A binder for this site on a bacterial small RNA 2'-O-methyltransferase had to cover a largely nonpolar stretch of β-sheet, satisfy the backbone hydrogen-bonding groups along a strand edge, and accommodate charges of both signs around the rim. The starting design, an 82-residue minibinder, laid its first helix across the sheet and paired its third strand with that edge.

Target sequence: MLHGALTNRDRRLAGFDAAGVVEVIEHIDPPMLDAFASALFGAARPKTIVLTTPNVEYNAKFEAPHGHRLRHADHRFEWSRAEFEAWAREMADRFRYELRIDGIGDSDPEFGPPTQMAVFTCS

Starting binder: MSLEEEKLETVRRVFEAIARRRGYGRLEVSPRLEEEEPDGSVRRLKNPAGIWLPRKDDDGRPVLKMLFPDDRLVDIRVRRAR

This is the structural model for those sequences.
Amino acid sequence: MLHGALTNRDRRLAGFDAAGVVEVIEHIDPPMLDAFASALFGAARPKTIVLTTPNVEYNAKFEAPHGHRLRHADHRFEWSRAEFEAWAREMADRFRYELRIDGIGDSDPEFGPPTQMAVFTCS
Amino acid sequence: MSLEEEKLETVRRVFEAIARRRGYGRLEVSPRLEEEEPDGSVRRLKNPAGIWLPRKDDDGRPVLKMLFPDDRLVDIRVRRAR
Repeated sequence: MLHGALTNRDRRLAGFDAAGVVEVIEHIDPPMLDAFASALFGAARPKTIVLTTPNVEYNAKFEAPHGHRLRHADHRFEWSRAEFEAWAREMADRFRYELRIDGIGDSDPEFGPPTQMAVFTCS
Repeated sequence: MSLEEEKLETVRRVFEAIARRRGYGRLEVSPRLEEEEPDGSVRRLKNPAGIWLPRKDDDGRPVLKMLFPDDRLVDIRVRRAR
């Protein structure tokens, strides 16, 4: 997976008032994630951004007998709900978006939903 | 729910959140996502991961473009449900 080549002045995003970022950030090398966020939230700055990523806590339900693993070998990371919320709040604060966090999929009482969703809006 | 069904539900939820906020109205996402090739033929979209860019065409109908990891920007068919 080679996603994450978004630049601060990526013209392909020009003119769109919304973007859905579906299962992308977990494929970005962590040192590059801030650059990706700046290009999306800062430069392109759609009025609505909806972003999803796996919930690592839910992986316990897929666990083989010998321990926890990332959901896919090509993920660079997967976040807990607390980690995702912290990152999303930092993006919302830094780039002046409002934030709402939801789950996608059948939620487990202990581990939460399999997929996390953040909705960013600005005027 | 199977992995395929979870991916479709994710796309549905993302599109609904966008459409509600940006004024596209309520849309029904087909049970399989389809991308349209330049020659007008269609094929199933197997992996919905990527950046989705909604817009309206000249008739006011919603059109989704998807930026794939290999930098392709592709029209994706959606259905309007009311």

Every structure and outcome here was computed, and none was measured. All replacements were made in the binder, and each variant was compared with the reference, the best design up to that point.

## Variant 1

With alanine 17 to phenylalanine and arginine 21 to tryptophan, predicted binding was weaker. The binder's Phe17 reached target Val119, but Trp21 lost the arginine's contacts with target Thr48 and Val119. Added bulk may have disturbed the helix, whose Arg13 also lost its hydrogen bond to target Gly103.

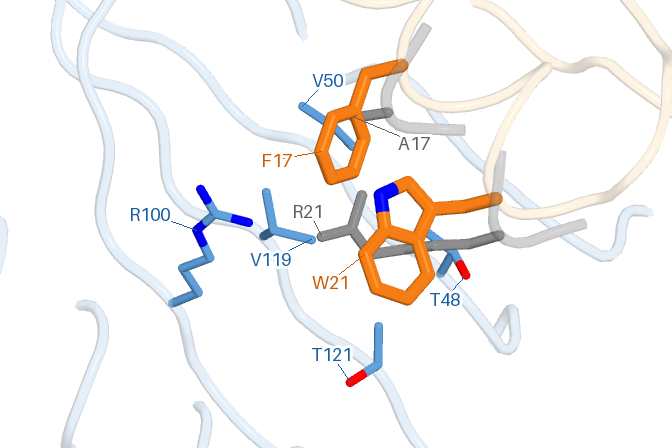
Arginine 21 to tryptophan and alanine 17 to phenylalanine near target Thr48, Val50 and Val119, with old side chains gray, new ones orange and target residues blue. Dashes in these pictures mark polar contacts in a single prediction; only those that persist from model to model count as bonds in the text.

## Variant 2

Leucine 53 to methionine and proline 69 to leucine made predicted binding far weaker. No reliable complex emerged. The strand leucine had rested on target Leu13, Phe16 and Ala19, and the loop proline on Met1 and His3; either replacement could have been responsible.

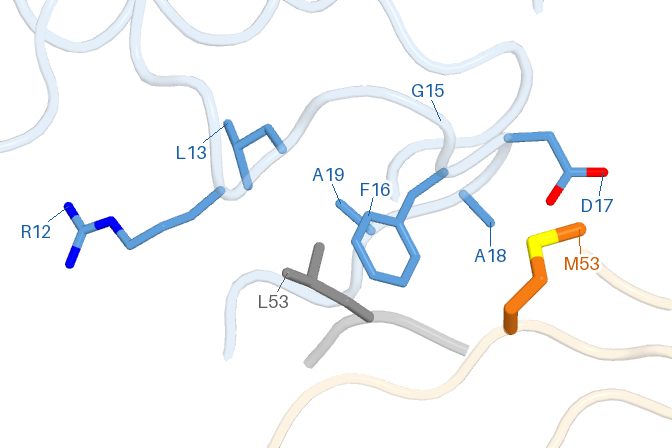
Leucine 53 to methionine, overlaid on the reference pose near target Leu13, Phe16 and Ala19.

## Variant 3

Combining arginine 21 to glutamine, alanine 49 to lysine and aspartate 71 to glutamine was inferior by the score. The binder's Lys49 gained a hydrogen bond to target His27, but its neutral Gln71 gave up the salt bridge to target Arg12, possibly a poor exchange.

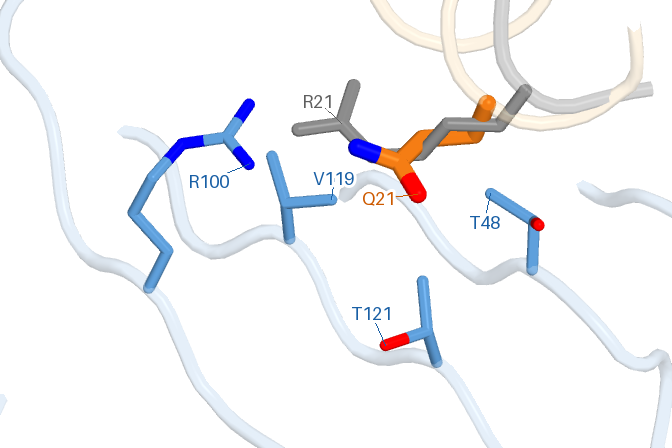
Arginine 21 to glutamine near target Thr48, Val119 and Thr121.

## Variant 4

A variant with isoleucine 18 to valine, arginine 22 to glutamate and arginine 55 to tyrosine was predicted to bind more weakly. The shorter valine no longer reached target Val50, and the glutamate turned a salt bridge with target Asp17 into a likely repulsion. The tyrosine kept contact with target Phe16.

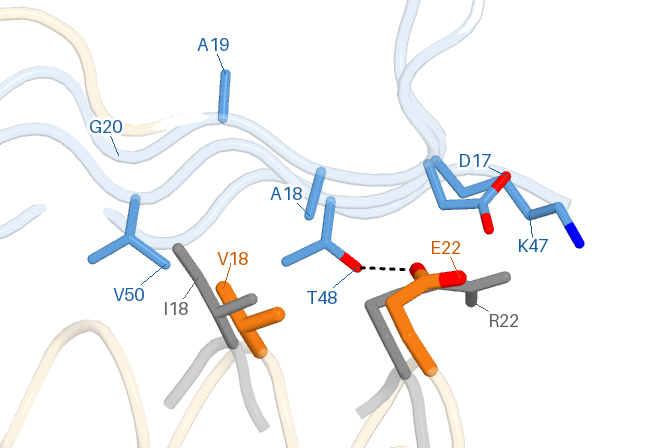
Arginine 22 to glutamate and isoleucine 18 to valine near target Asp17, Ala18 and Val50.

## Variant 5

Arginine 21 to asparagine, proline 54 to valine and lysine 56 to arginine made predicted binding stronger. The asparagine removed a positive charge near target Arg100. Valine, which has the backbone NH that proline lacks, extended the strand pairing to target Asp17 and Ala18, and the binder's Arg56 formed a salt bridge with that aspartate. Any of these could have helped, and all three entered the reference.

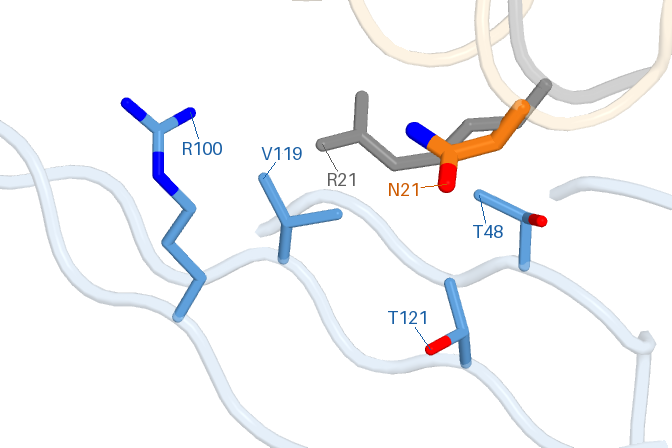
Arginine 21 to asparagine near target Thr48, Arg100 and Thr121.

## Variant 6

Predicted binding was essentially unchanged by threonine 10 to isoleucine, serine 41 to arginine and tryptophan 52 to tyrosine. The isoleucine added contacts with target Glu23 and Thr115, the arginine made no lasting contact, and the tyrosine kept the backbone bond to target Gly20. The reference stayed.

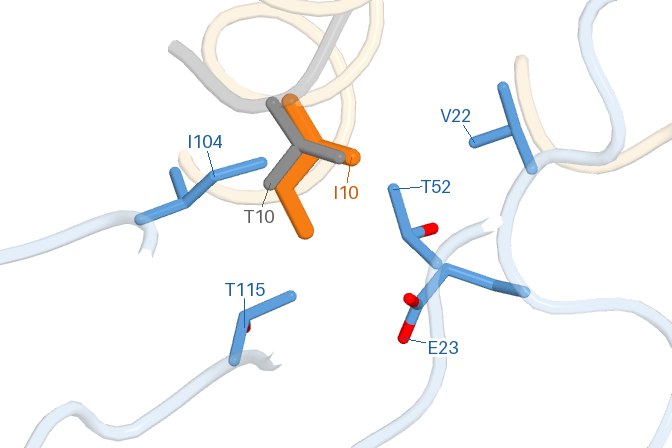
Threonine 10 to isoleucine near target Glu23, Thr52, Ile104 and Thr115.

## Variant 7

After glutamate 9 to arginine and arginine 55 to leucine, the design was predicted to bind far more weakly. The new arginine only grazed the target around Ile104, while the leucine lost contact with target Phe16. The binder shifted, breaking the backbone bond between its Gly50 and target Val22.

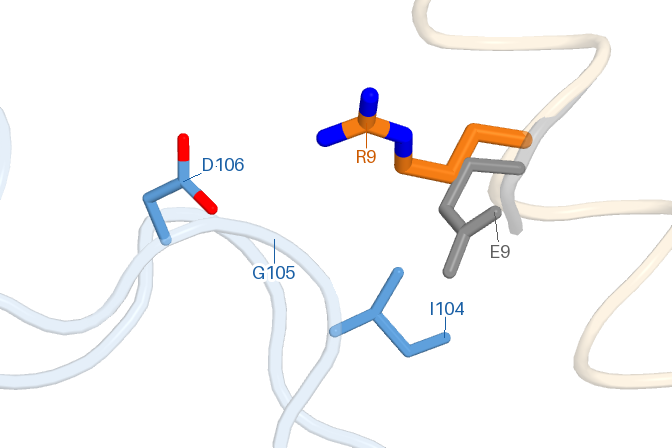
Glutamate 9 to arginine near target Ile104, Gly105 and Asp106.

## Variant 8

Asparagine 21 to histidine, leucine 67 to aspartate and phenylalanine 68 to arginine left the score about level. The histidine added target Val119, and the aspartate traded packing on target Leu6 for salt bridges with Arg9 and Arg12. Such charge pairs may barely repay the cost of shedding water. None was kept.

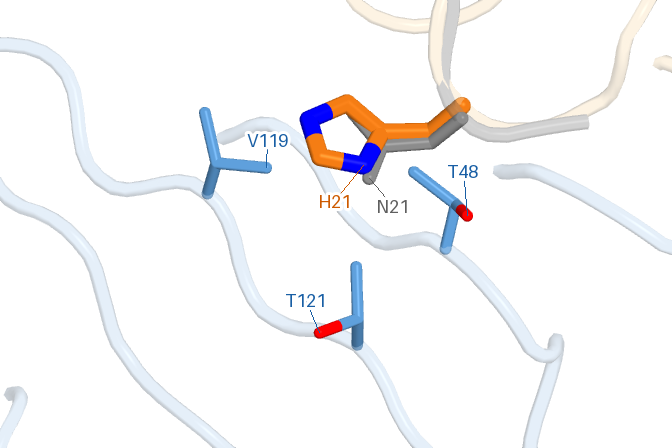
Asparagine 21 to histidine near target Thr48, Val119 and Thr121.

## Variant 9

Predicted binding was much weaker with valine 14 to aspartate, leucine 67 to isoleucine and proline 69 to isoleucine. The binder could not be placed with confidence. A carboxylate against target Val22 and Val50, where the helix valine had sat, was a plausible cause, though not isolated.

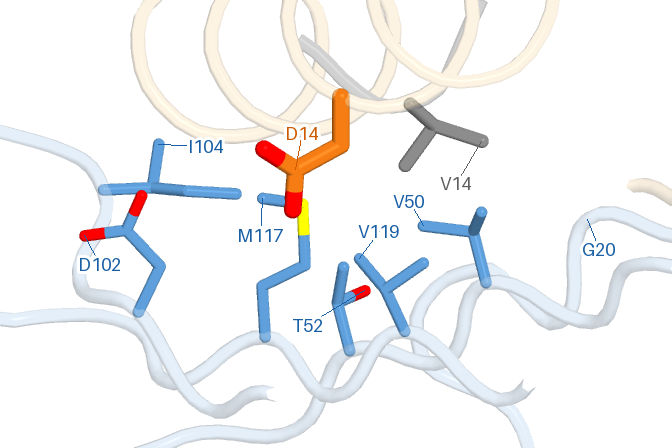
Valine 14 to aspartate, overlaid on the reference pose near target Val50, Thr52 and Met117.

## Variant 10

Alanine 17 to phenylalanine, glycine 50 to phenylalanine and aspartate 71 to tyrosine together were inferior by the score. The binder's Phe50 lost the backbone bond to target Val22, perhaps because the strand had no room for a ring there. Its Tyr71 exchanged the salt bridge to target Arg12 for contacts with Gly4 and Ala5.

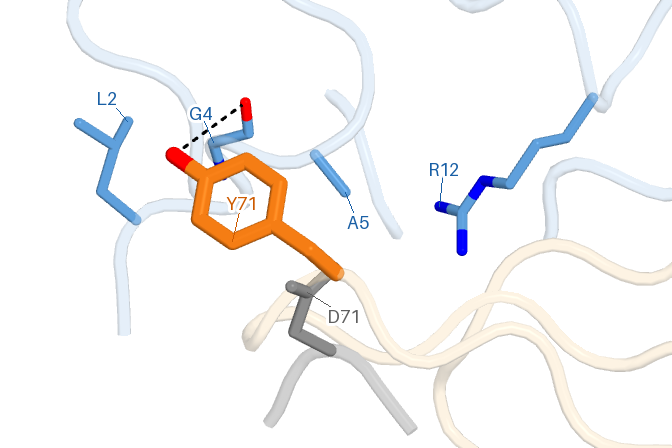
Aspartate 71 to tyrosine near target Gly4, Ala5 and Arg12.

## Variant 11

Arginine 13 to valine, valine 54 to phenylalanine and aspartate 71 to tyrosine barely altered predicted binding. Salt bridges to target Asp102 and Arg12 disappeared, so neither seemed indispensable. The binder's Val13 still touched target Ile104 and Met117, and its Phe54 preserved the strand pairing. The reference was retained.

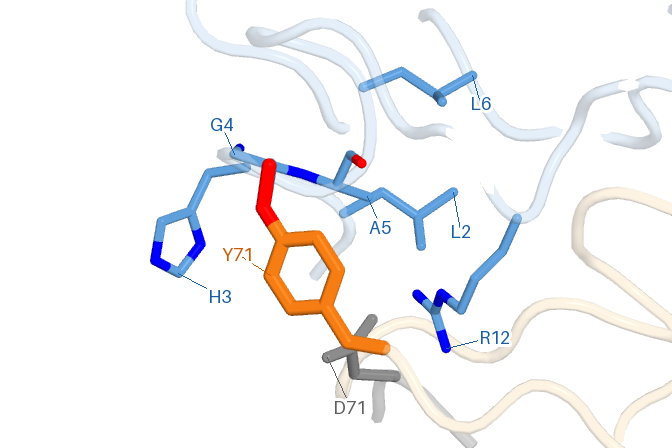
Aspartate 71 to tyrosine near target Leu2, Gly4, Ala5 and Arg12.

## Variant 12

With threonine 10 to isoleucine, leucine 27 to isoleucine and tryptophan 52 to tyrosine, the score hardly moved. The binder's Ile10 again reached target Glu23 and Thr115 without net benefit, while its loop residue 27 stayed off the interface. Nothing was carried forward.

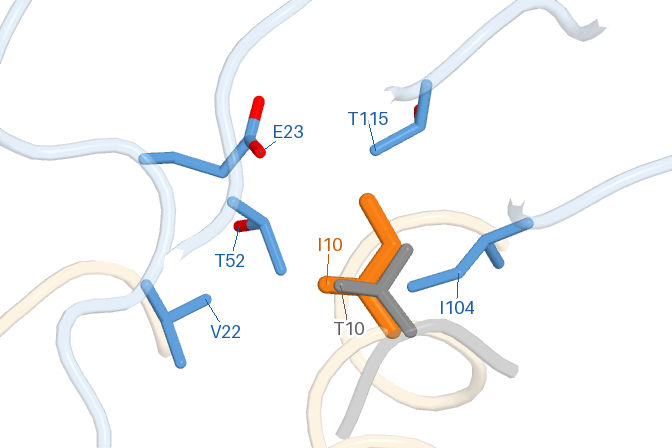
Threonine 10 to isoleucine near target Val22, Glu23 and Thr115.

## Variant 13

Isoleucine 51 to tryptophan, leucine 53 to isoleucine and proline 69 to arginine were far inferior by the score. No dependable binding arrangement was found. The two strand residues had met target Leu6, Phe36, Leu13 and Phe16, a nonpolar patch that may not have accepted the new shapes.

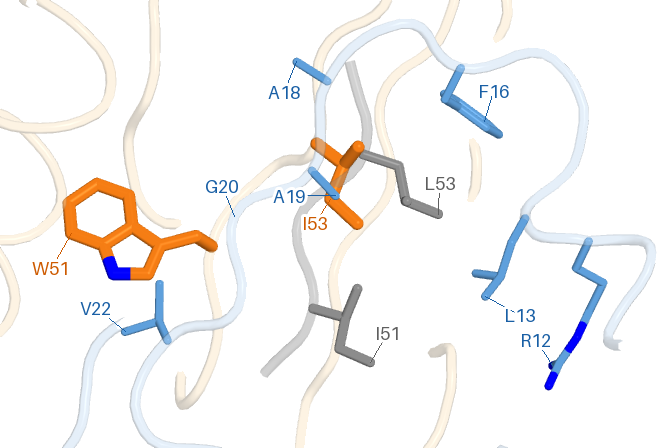
Isoleucine 51 to tryptophan and leucine 53 to isoleucine, overlaid on the reference pose near target Leu13 and Phe16.

## Variant 14

Glutamate 9 to phenylalanine and phenylalanine 68 to tryptophan gave similar predicted binding, and were not kept. The binder's Phe9 settled against target Ile104, but its Arg13 lost target Asp102 and Met117, perhaps cancelling the gain. The tryptophan found no steady partner.

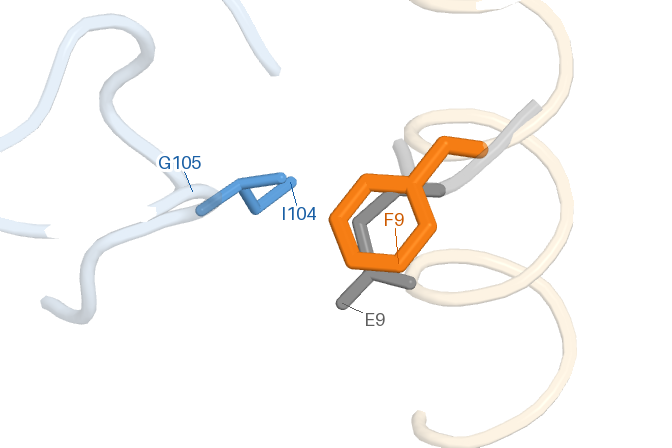
Glutamate 9 to phenylalanine near target Ile104 and Gly105.

## Variant 15

The combination of arginine 13 to serine, valine 14 to phenylalanine and proline 69 to glutamate was predicted to bind much more weakly. The serine kept only target Ile104, and the glutamate scarcely met the target's N-terminus. The phenylalanine spread onto target Gly20 and may have crowded the space between helix and sheet.

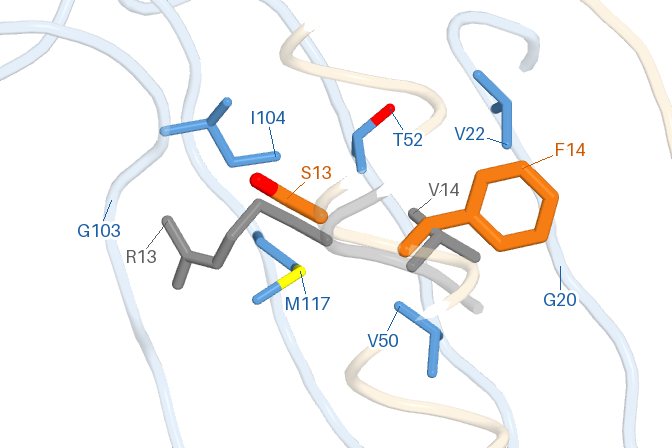
Valine 14 to phenylalanine and arginine 13 to serine near target Val22, Val50 and Ile104.

## Variant 16

Tyrosine 24 to lysine, isoleucine 51 to valine and leucine 73 to phenylalanine weakened predicted binding. The valine and phenylalanine kept their predecessors' partners. The lysine, despite its complementary charge, lost the tyrosine's hydrogen bond and packing with target Asp17, which may explain the decline.

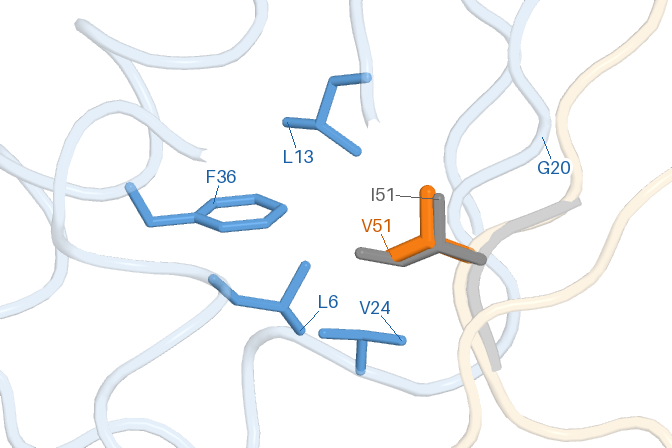
Isoleucine 51 to valine near target Leu6 and Phe36.

## Variant 17

With glutamate 6 to arginine and lysine 7 to leucine, the design was predicted to bind more tightly. Neither helix position had steadily touched the target. Now the arginine hydrogen-bonded to the backbone of target Pro114 and the leucine lay against target Glu23, apparently lengthening the interface. Both joined the reference.

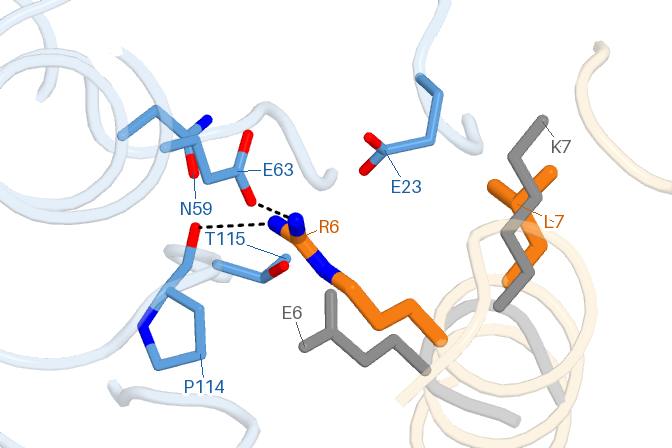
Glutamate 6 to arginine and lysine 7 to leucine near target Glu23 and Pro114.

## Variant 18

Valine 29 to isoleucine, tryptophan 52 to tyrosine and phenylalanine 68 to arginine proved superior by the score. The contacts did not explain why: the isoleucine stayed away from the target, the tyrosine kept target Gly20 and Val22, and the arginine just brushed target Leu2. This became the reference.

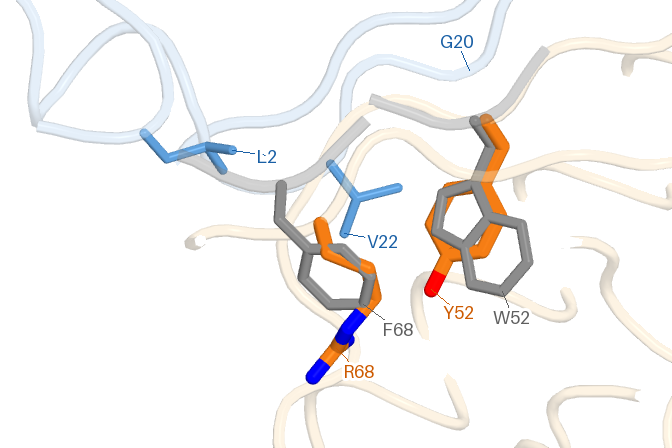
Tryptophan 52 to tyrosine and phenylalanine 68 to arginine near target Leu2, Gly20 and Val22.

## Variant 19

Predicted binding was weaker after isoleucine 51 to leucine, leucine 53 to arginine and proline 69 to aspartate. The new leucine reached more target residues, but the arginine, although hydrogen-bonded to the backbone of target Arg12, brought charge against nonpolar Leu13 and Phe16, a likely cost. The binder's Arg56 also lost its salt bridge to target Asp17.

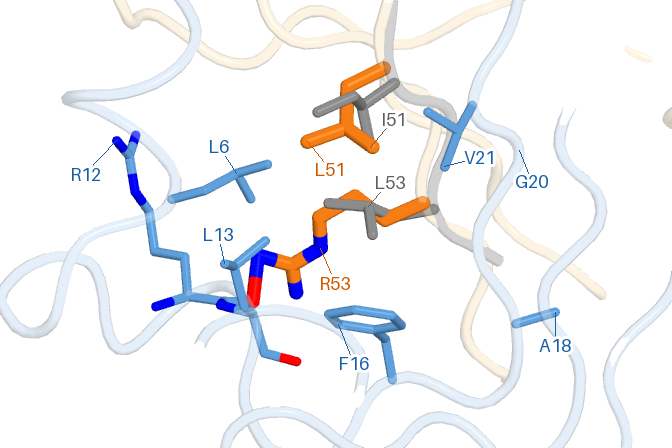
Leucine 53 to arginine and isoleucine 51 to leucine near target Leu6, Leu13 and Phe16.

## The resulting design

Variant 18, which included the replacements from variants 5 and 17, was the best overall. It was far superior to the start by the score, with a confidently predicted interface.

Final binder: MSLEERLLETVRRVFEAIARNRGYGRLEISPRLEEEEPDGSVRRLKNPAGIYLVRRDDDGRPVLKMLRPDDRLVDIRVRRAR

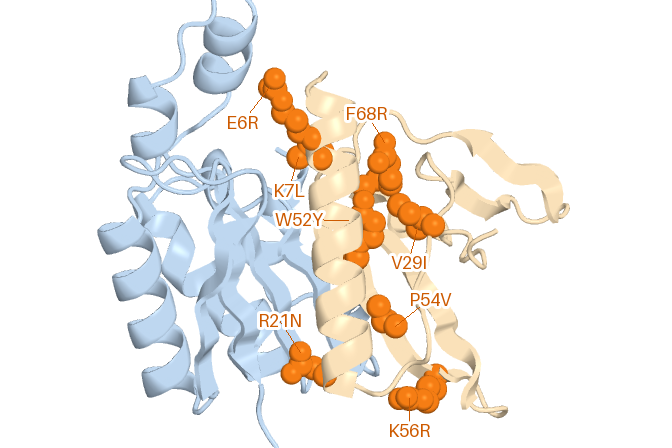
The final complex, with the target pale blue, the binder pale orange and side chains that differ from the start as orange spheres.

Because replacements came in groups, preferences at single positions remained inferences. On the binder's helix, the predictions favored compact nonpolar Val14, Ala17 and Ile18 over target Val22 and Val50, a neutral residue at 21, and Arg6 with Leu7 to extend the contact.

On the binder's third strand, they favored backbone pairing with target residues 17 to 22, using glycine at 50, an aromatic at 52 and a residue with a free NH at 54. Aliphatic Ile51 and Leu53 suited the patch around target Leu6, Leu13 and Phe16. At the rim, the binder's Tyr24 and Arg56 suited target Asp17.

The predictions disfavored charge or bulk at binder position 14, rings at 17 or 50, an acid at 22, and substitutes for Leu53 or Pro69, since every variant with such a replacement was inferior by the score.